# Designing a minibinder for a HigB family toxin

The target is a bacterial HigB family toxin from a type II toxin-antitoxin system.

Target sequence: MHIITHRRIVTAQQEHPQCASALEQWYRLCKKAEWRNFSELRKLFPSTDKVGDVFVFDIGGNKLRLIAAIHFNTGRVFVRAVLPHKEYDQGGWK

Starting binder sequence: GVEELSDEEVARLYRRIERRFGPPFRDVIRESGLTPRSAVALFAELIEQDPEAIAGLTVDELELYLGMLDDPRDARVMRRIIRKLRA

This is the structural model for those sequences.
């Protein structure tokens, strides 16, 4: 998949150093993946939810939520936000 | 990055973007006074992995990309392009 943008992952790693390894692993796995649909995505990331028009990934166990728009037909992943679990639950990202 | 590209490679990328988006793109770049290199730089992160994917790039994907631009001047130019594309 084409990950848009790597800069957003680097920024999240700097803001959340305890999750830096998990964010790096997420980036590398997604960059190598060729998902054609949500079922293929869930084989690699089983805890991922579809919420409206976005996908929500669990990062570092229950520490961060990564919110992305994913266009399977073009192979693009747009990283919209990386939030602590508590901030995600408040719903301000909607 | 784009600053490392030859003038010929910049011209090729500019033509690919112009072919995809047409006069709305060209007119905004002209109105903004941007060089071809600066215009290509607006799309740098979209085309970094696959410049040939420009042909399939949708206006909705440009809207998502607009929300990710950190430089407000770049965002303003991109917003103008999107407005003309949707008009």
């Amino acid at each position: 998949m084409h990950i848009i943008t790597h800069r957003r992952i680097v920024t999240a790693q700097q803001e959340h150093p305890q999750c830096a390894s998990a964010l790096e692993q997420w980036y590398r796995l997604c960059k190598k993946a060729e998902w054609r649909n949500f079922s293929e995505l869930r084989k690699l990331f089983p805890s991922t939810d579809k919420v409206g028009d976005v996908f929500v990934f669990d990062i570092g166990g229950n520490k961060l939520r990564l919110i992305a728009a994913i266009h399977f037909n073009t192979g693009r992943v747009f990283v919209r936000a990386v939030l602590p679990h508590k901030e995600y639950d408040q719903g301000g990202w909607k | 990055g784009v600053e490392e590209l030859s003038d010929e490679e910049v011209a090729r990328l500019y033509r690919r973007i112009e072919r995809r988006f047409g006069p709305p793109f060209r007119d905004v770049i002209r109105e903004s006074g941007l060089t071809p290199r600066s215009a290509v730089a607006l799309f740098a992160e979209l085309i970094e992995q696959d410049p040939e994917a420009i042909a399939g790039l949708t206006v909705d994907e440009l809207e998502l990309y607009l929300g990710m631009l950190d430089d407000p001047r770049d965002a303003r130019v991109m917003r103008r392009i999107i407005r003309k594309l949707r008009a």

Every structure and every effect on binding described here is computed rather than measured.

## L46Y, L57W and M68W

Should we expect a variant with L46Y, L57W and M68W to keep, gain or lose binding? It is likely to lose binding, so the start remains the running best.

Originally, the binder's Leu46 rests on target Ile4, Leu57 grazes target Arg76, and Met68 lies against target Ile4, Arg8, Phe78 and Val79. With three aromatic replacements, the binder cannot be placed reliably. Crowding is plausible, but this variant alone cannot single out an edit.

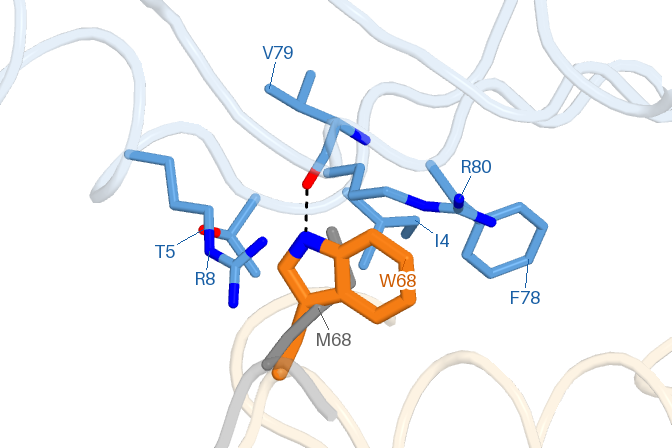
The M68W edit, with the old side chain in gray, the new one in orange, and target residues including Ile4, Arg8 and Phe78 in blue. Each close-up shows one of several predicted models, with close polar atoms joined by dashes; the discussion ignores those that don't recur across predictions.

## M68W

How would M68W alone change the binder's engagement with the target? It is predicted to weaken engagement, and Met68 stays.

Again no dependable pose emerges. A flexible methionine can mould itself to the target's Ile4, Phe78 and Val79, whereas a broad, rigid tryptophan probably fits less easily.

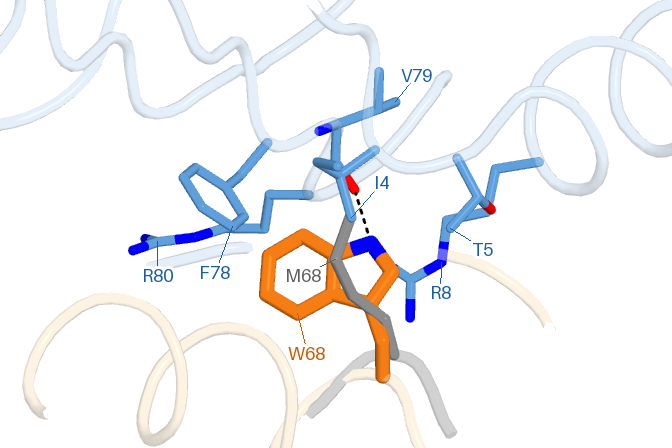
M68W beside target Ile4, Arg8, Phe78 and Val79.

## G56T

Is the G56T variant a stronger or weaker binder than the running best? Stronger, by prediction, and the edit is carried forward.

Gly56, in the binder's fourth helix, hardly reaches target Arg76. Threonine hydrogen-bonds to that arginine through both backbone and side chain, which may explain the gain. Elsewhere, binder Asp70 picks up a salt bridge to target Arg7.

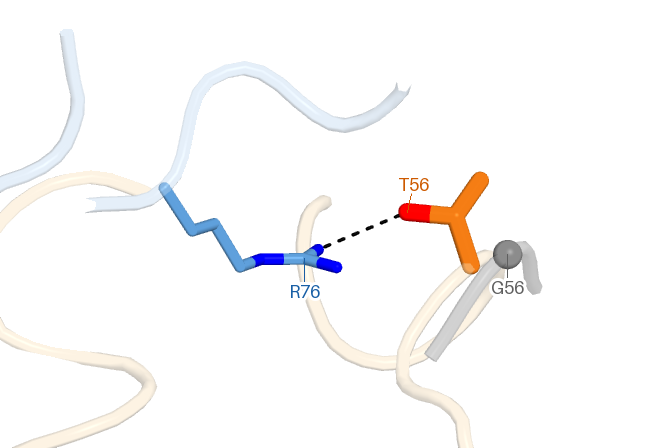
G56T next to target Arg76.

## Q49D

Would you expect Q49D to keep, gain or lose binding? It is likely to keep it, and the running best stands.

From a binder loop, Gln49 touches target His2 and hydrogen-bonds to the backbone of target Ile3. The shorter aspartate instead hydrogen-bonds to His2 and meets target Thr5. Salt bridges to the target's Arg7 and Arg8 rearrange, and binder Ala53 loses its backbone bond to target Arg76. Gains and losses seem to cancel.

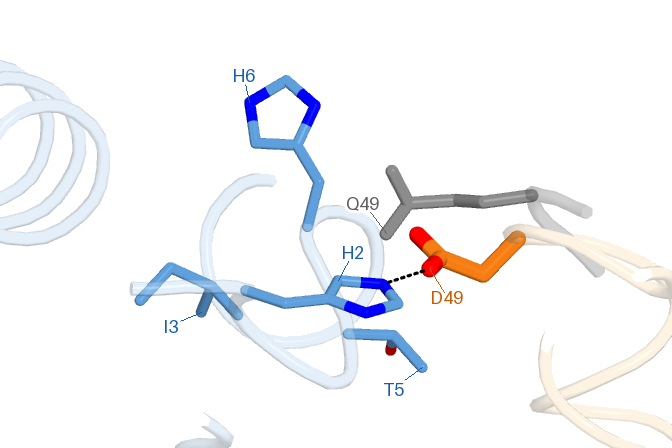
Q49D near target His2, Ile3, Thr5 and His6, with the old binder laid onto the new pose.

## E45D

What would E45D do to engagement? The prediction leaves it about unchanged, so Glu45 stays.

This glutamate, in the binder's third helix, forms a salt bridge with target Arg7 and a hydrogen bond with target Thr5. Aspartate gives up the hydrogen bond but still touches Thr5 and pairs with Arg7, so a shorter acid apparently suffices.

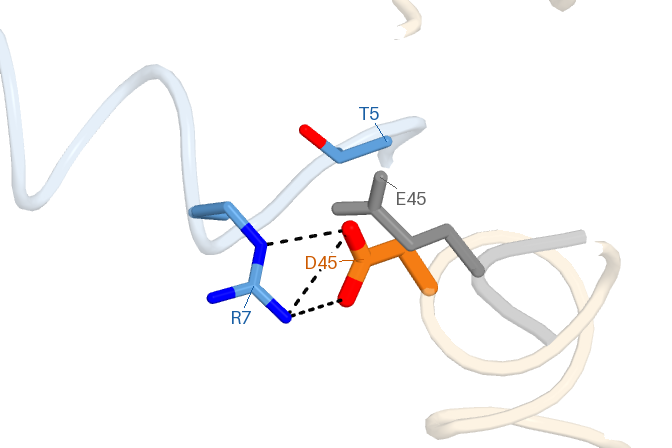
E45D with target Thr5 and Arg7.

## Q49A

Does Q49A make a stronger or weaker binder than the running best? Neither: it is predicted to be about on par, and is not kept.

Alanine trades the glutamine's contacts with target His2 and Ile3 for one with Ile4. The binder's Glu45 and Glu48 gain salt bridges, while Asp70 loses its own and backbone bonds to target Arg76 disappear. The glutamine looks dispensable, perhaps because the interface can readjust.

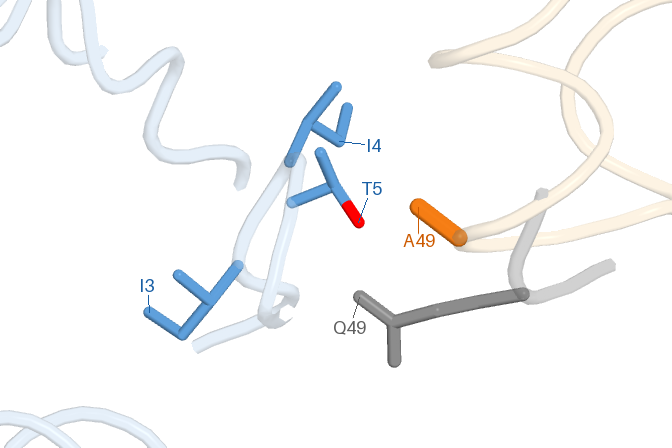
Q49A near target Ile3, Ile4 and Thr5, with the old binder superimposed on the new pose.

## L57W

Is the L57W variant expected to keep, gain or lose binding? It is likely to lose binding, so the leucine remains.

In the running best, the binder's loop residue Leu57 leans against target Arg76. Tryptophan, for all its size, only brushes that arginine. Its ring probably cannot settle where leucine does, a reminder that a larger side chain need not make more contact.

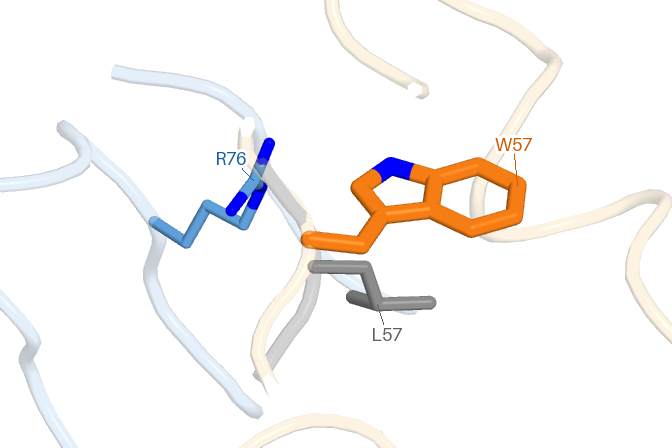
L57W beside target Arg76.

## E61Y

How would E61Y alter engagement? It is predicted to weaken it greatly, and the edit is dropped.

Glu61, in the binder's fifth helix, hydrogen-bonds to the target's His71 and Thr74, pairs with its Arg76 and lies against its Phe78. The tyrosine variant has no trustworthy pose. A bulky, neutral ring presumably cannot replace a carboxylate that serves several polar partners at once.

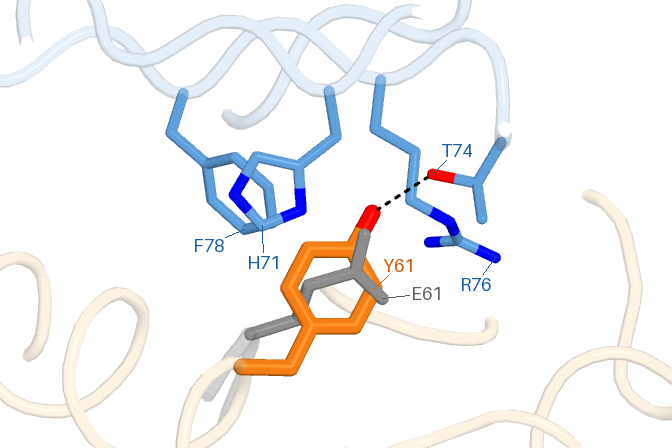
E61Y among target His71, Thr74, Arg76 and Phe78.

## E45Y

Is the E45Y variant stronger or weaker than the running best? Weaker, as modelled, so it is set aside.

Binder Tyr45 still touches target Thr5 and Arg7. However, the hydrogen bond to Thr5 goes, and the salt bridge to Arg7 becomes a hydrogen bond. Since aspartate is tolerated here, the lost charge is the likely cost in this design.

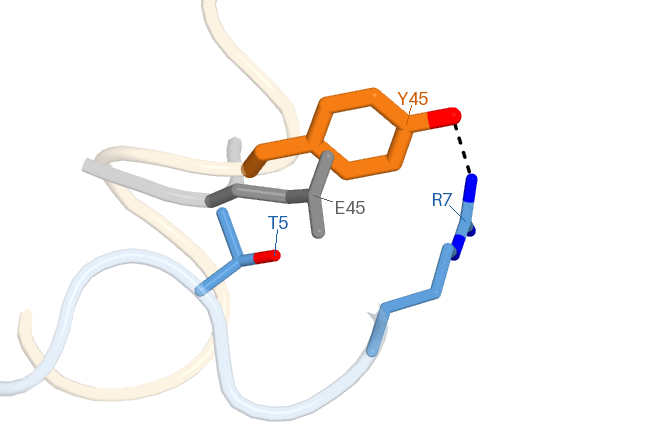
E45Y with target Thr5 and Arg7.

## E45D, Q49Y and E61F

Together, should E45D, Q49Y and E61F keep, gain or lose binding? They are likely to lose a great deal, and none is carried forward.

The original residues reach target Arg7, His2 and Arg76, respectively, but the variant's placement is too uncertain to compare contacts. E45D alone is tolerated, and E61F resembles E61Y, so suspicion falls on binder position 61. Still, Q49Y could contribute.

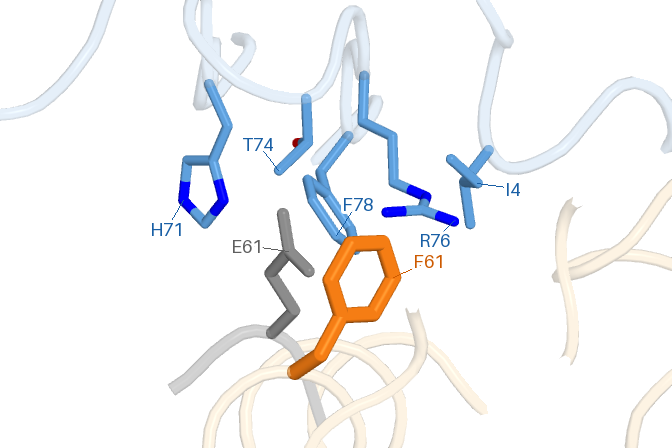
E61F with target Ile4, His71, Thr74, Arg76 and Phe78.

## Q49E, A53D and E61D

How would Q49E, A53D and E61D change engagement? They are predicted to strengthen it, and all three join G56T in the running best.

Binder Asp61 preserves the glutamate's contacts with target His71, Thr74, Arg76 and Phe78. Binder Asp53 keeps alanine's backbone bond to Arg76, while Glu49 only skims target Ile3, His6 and Tyr27.

Elsewhere, the binder's Glu45 gains a salt bridge to target Arg8, Glu48 replaces Asp70 at target Arg7, and Tyr65 meets target Phe78, although Leu46 leaves target Ile4. Extra negative charge may suit this arginine-rich surface, but no single edit can take the credit.

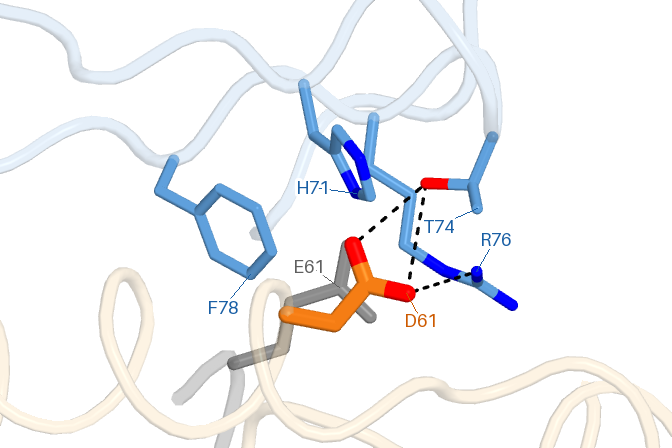
E61D among target His71, Thr74, Arg76 and Phe78.

## D60Y

Is the D60Y variant a stronger or weaker binder? Stronger, according to the prediction, and it becomes the running best.

Asp60, in the binder's fifth helix, makes only glancing contact with target His71. Tyrosine settles against that histidine, and the added ring surface probably outweighs the packing lost between binder Asp61 and target Thr74.

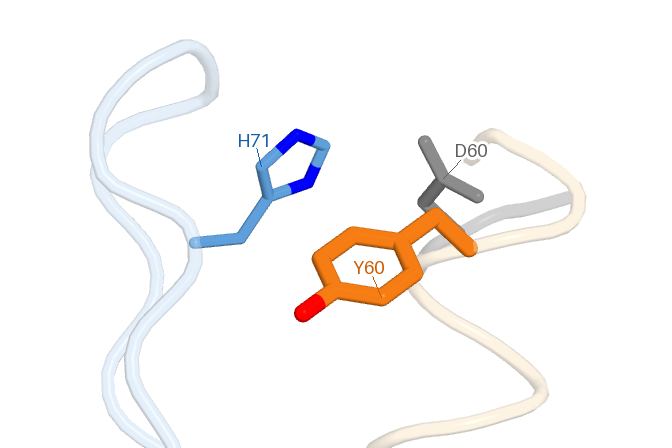
D60Y beside target His71.

## E49D, D50E and D53E

Would you expect E49D, D50E and D53E to keep, gain or lose binding? They are likely to keep it, leaving the running best in place.

In the current model, binder Glu49 hydrogen-bonds to the target's Tyr27 and His6 backbone, and the shorter aspartate loses both bonds. Binder Glu50 just reaches target His2, where Asp50 has no lasting contact. Binder Glu53 retains the aspartate's bonds to target His2 and Arg76 and adds a salt bridge to the latter, perhaps offsetting the loss.

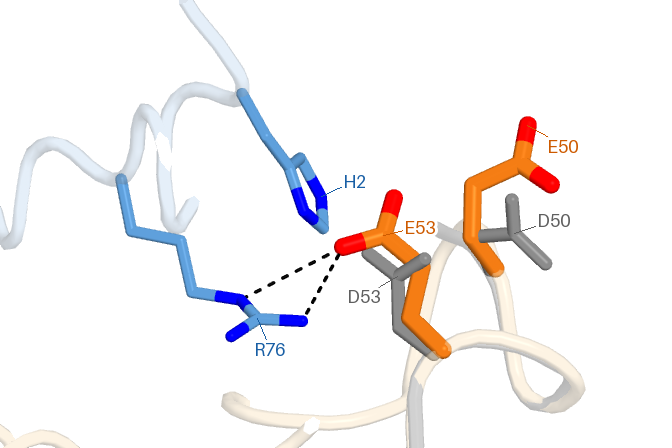
D53E and D50E with target His2 and Arg76.

## F21P

What would F21P do to engagement? It is predicted to weaken it sharply, so Phe21 stays.

Neither residue at this position in the binder's first helix makes sustained contact with the target, and the small packing gains elsewhere do not explain the drop. Proline lacks the backbone hydrogen that a helix uses, so the edit may disturb the binder's own fold.

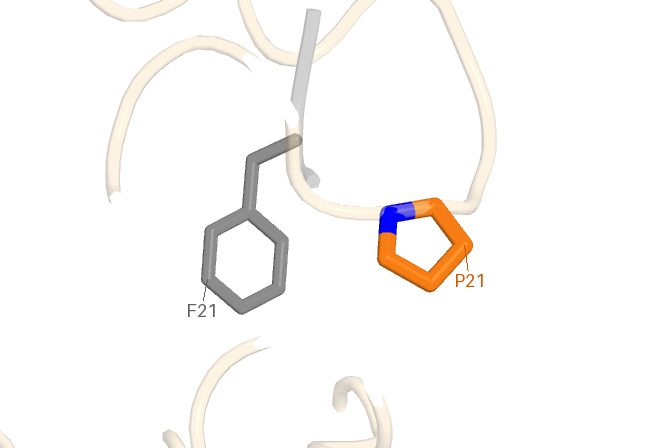
F21P with the old binder laid onto the new pose and no target residue close enough to draw.

## M68W in the current design

With Tyr60 and Asp61 on the same binder helix, is the M68W variant stronger or weaker than the running best? Weaker, by prediction, and methionine is retained.

This time there are contacts to examine. Tryptophan keeps most of methionine's packing, apart from target Arg80, and hydrogen-bonds to the backbones of target Ile4 and Val79. Yet the binder's Glu45 switches from target Arg8 to Arg7, Glu48 loses its salt bridge, and Asp61 slips off target Phe78. The ring seems to fit at the expense of other contacts.

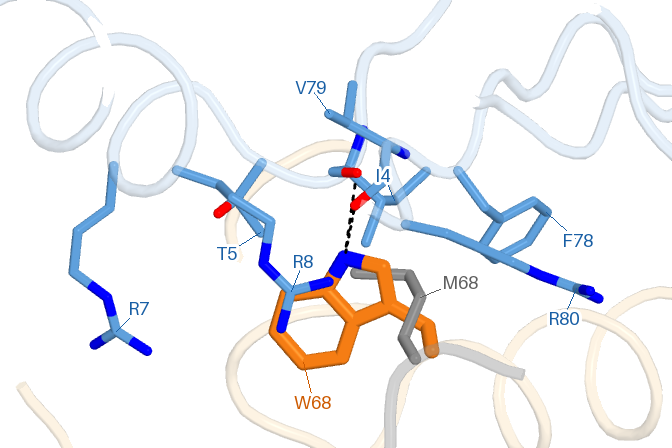
M68W among target Ile4, Arg7, Arg8, Phe78, Val79 and Arg80.

## E45Y in the current design

In this background, should E45Y keep, gain or lose binding? It is likely to keep it, and the running best is unchanged.

Tyrosine gives up the glutamate's salt bridge to target Arg8 and rests on target Thr5 and Arg7. Binder Asp70 takes over at Arg8, and binder Glu48 already pairs with Arg7. That cover may explain why an edit that is costly in the earlier design is tolerated here.

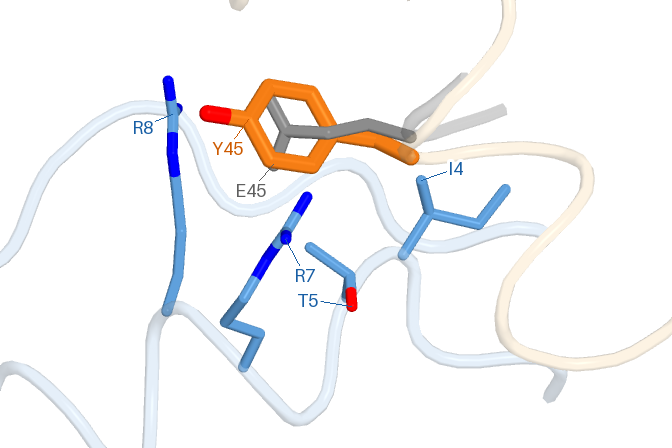
E45Y near target Ile4, Thr5, Arg7 and Arg8.

## Y65I

How would Y65I affect engagement? It is predicted to weaken it severely, so Tyr65 remains.

Both side chains touch target Phe78 from the binder's fifth helix. With isoleucine, however, the binder's Asp61, Met68 and Glu48 lose packing against target Phe78, Val79 and Thr5, respectively, despite new contacts from its Glu49 and Asp53. The aromatic ring may help seat the whole helix.

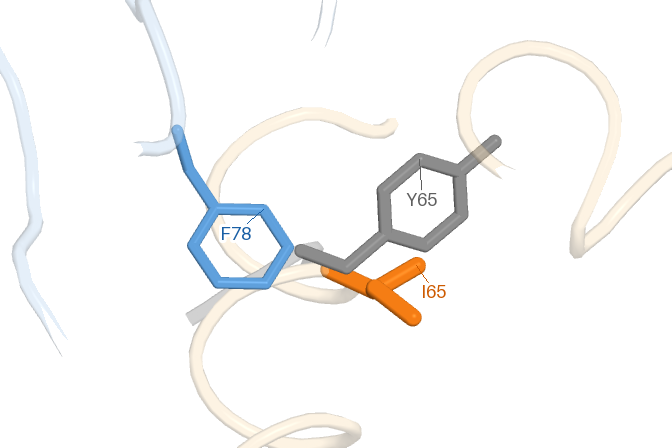
Y65I beside target Phe78.

## D61N, L64K and A87Q

Do D61N, L64K and A87Q give a stronger or weaker binder than the running best? A far weaker one, as computed, and none is kept.

No reliable bound arrangement emerges. D61N removes the charge that pairs with target Arg76, while L64K puts a positive charge where leucine lies against target Ala69, His71 and Phe78. Binder Ala87 has no persistent target contact, so the first two edits are likelier causes, though neither is isolated.

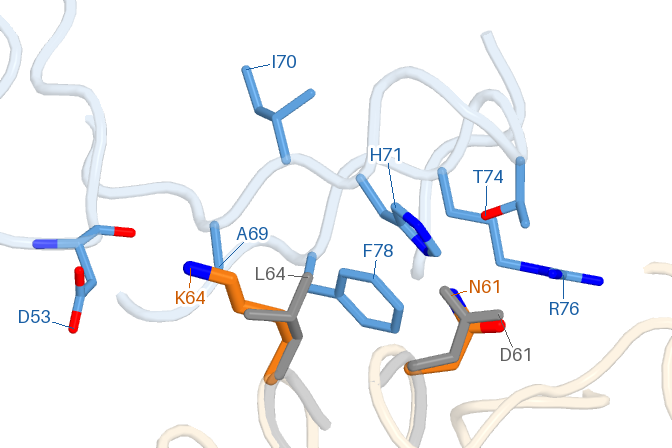
D61N and L64K near target Ala69, His71, Thr74, Arg76 and Phe78, with the variant laid onto the earlier design's pose.

## What this target wants from a binder

The best design overall carries Q49E, A53D, G56T, D60Y and E61D. It is predicted to bind far better than the start, with a confidently modelled interface.

Final binder sequence: GVEELSDEEVARLYRRIERRFGPPFRDVIRESGLTPRSAVALFAELIEEDPEDIATLTVYDLELYLGMLDDPRDARVMRRIIRKLRA

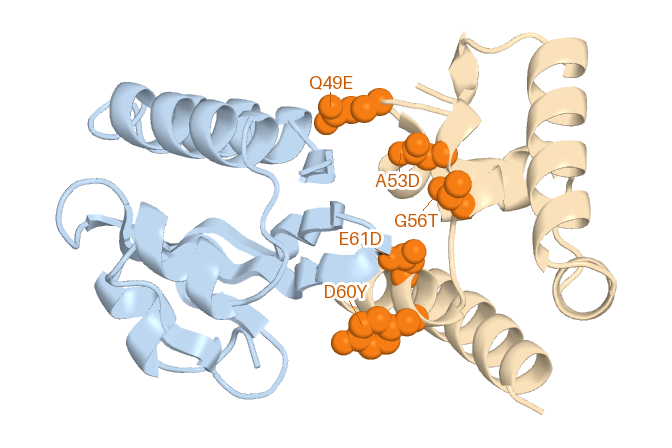
The final complex, with the target in pale blue, the binder in pale orange, and side chains that differ from the start as orange spheres.

The predictions favor a binder whose fifth helix covers the target's strands. That helix is best served by an acid at 61 for target His71, Thr74 and Arg76, tyrosine at 60 against His71, and Leu64, Tyr65 and a flexible Met68 around target Phe78.

Beside this core, they favor binder Thr56 and Leu57 at target Arg76, and acids at binder positions 45, 48, 49 and 53 facing the target's arginines and histidines. Positions 45 and 49 allow some variation, apparently when other contacts compensate.

They disfavor tryptophan at binder positions 57 and 68, an aromatic ring at 61, isoleucine at 65, and proline at 21, even though that position lies away from the interface.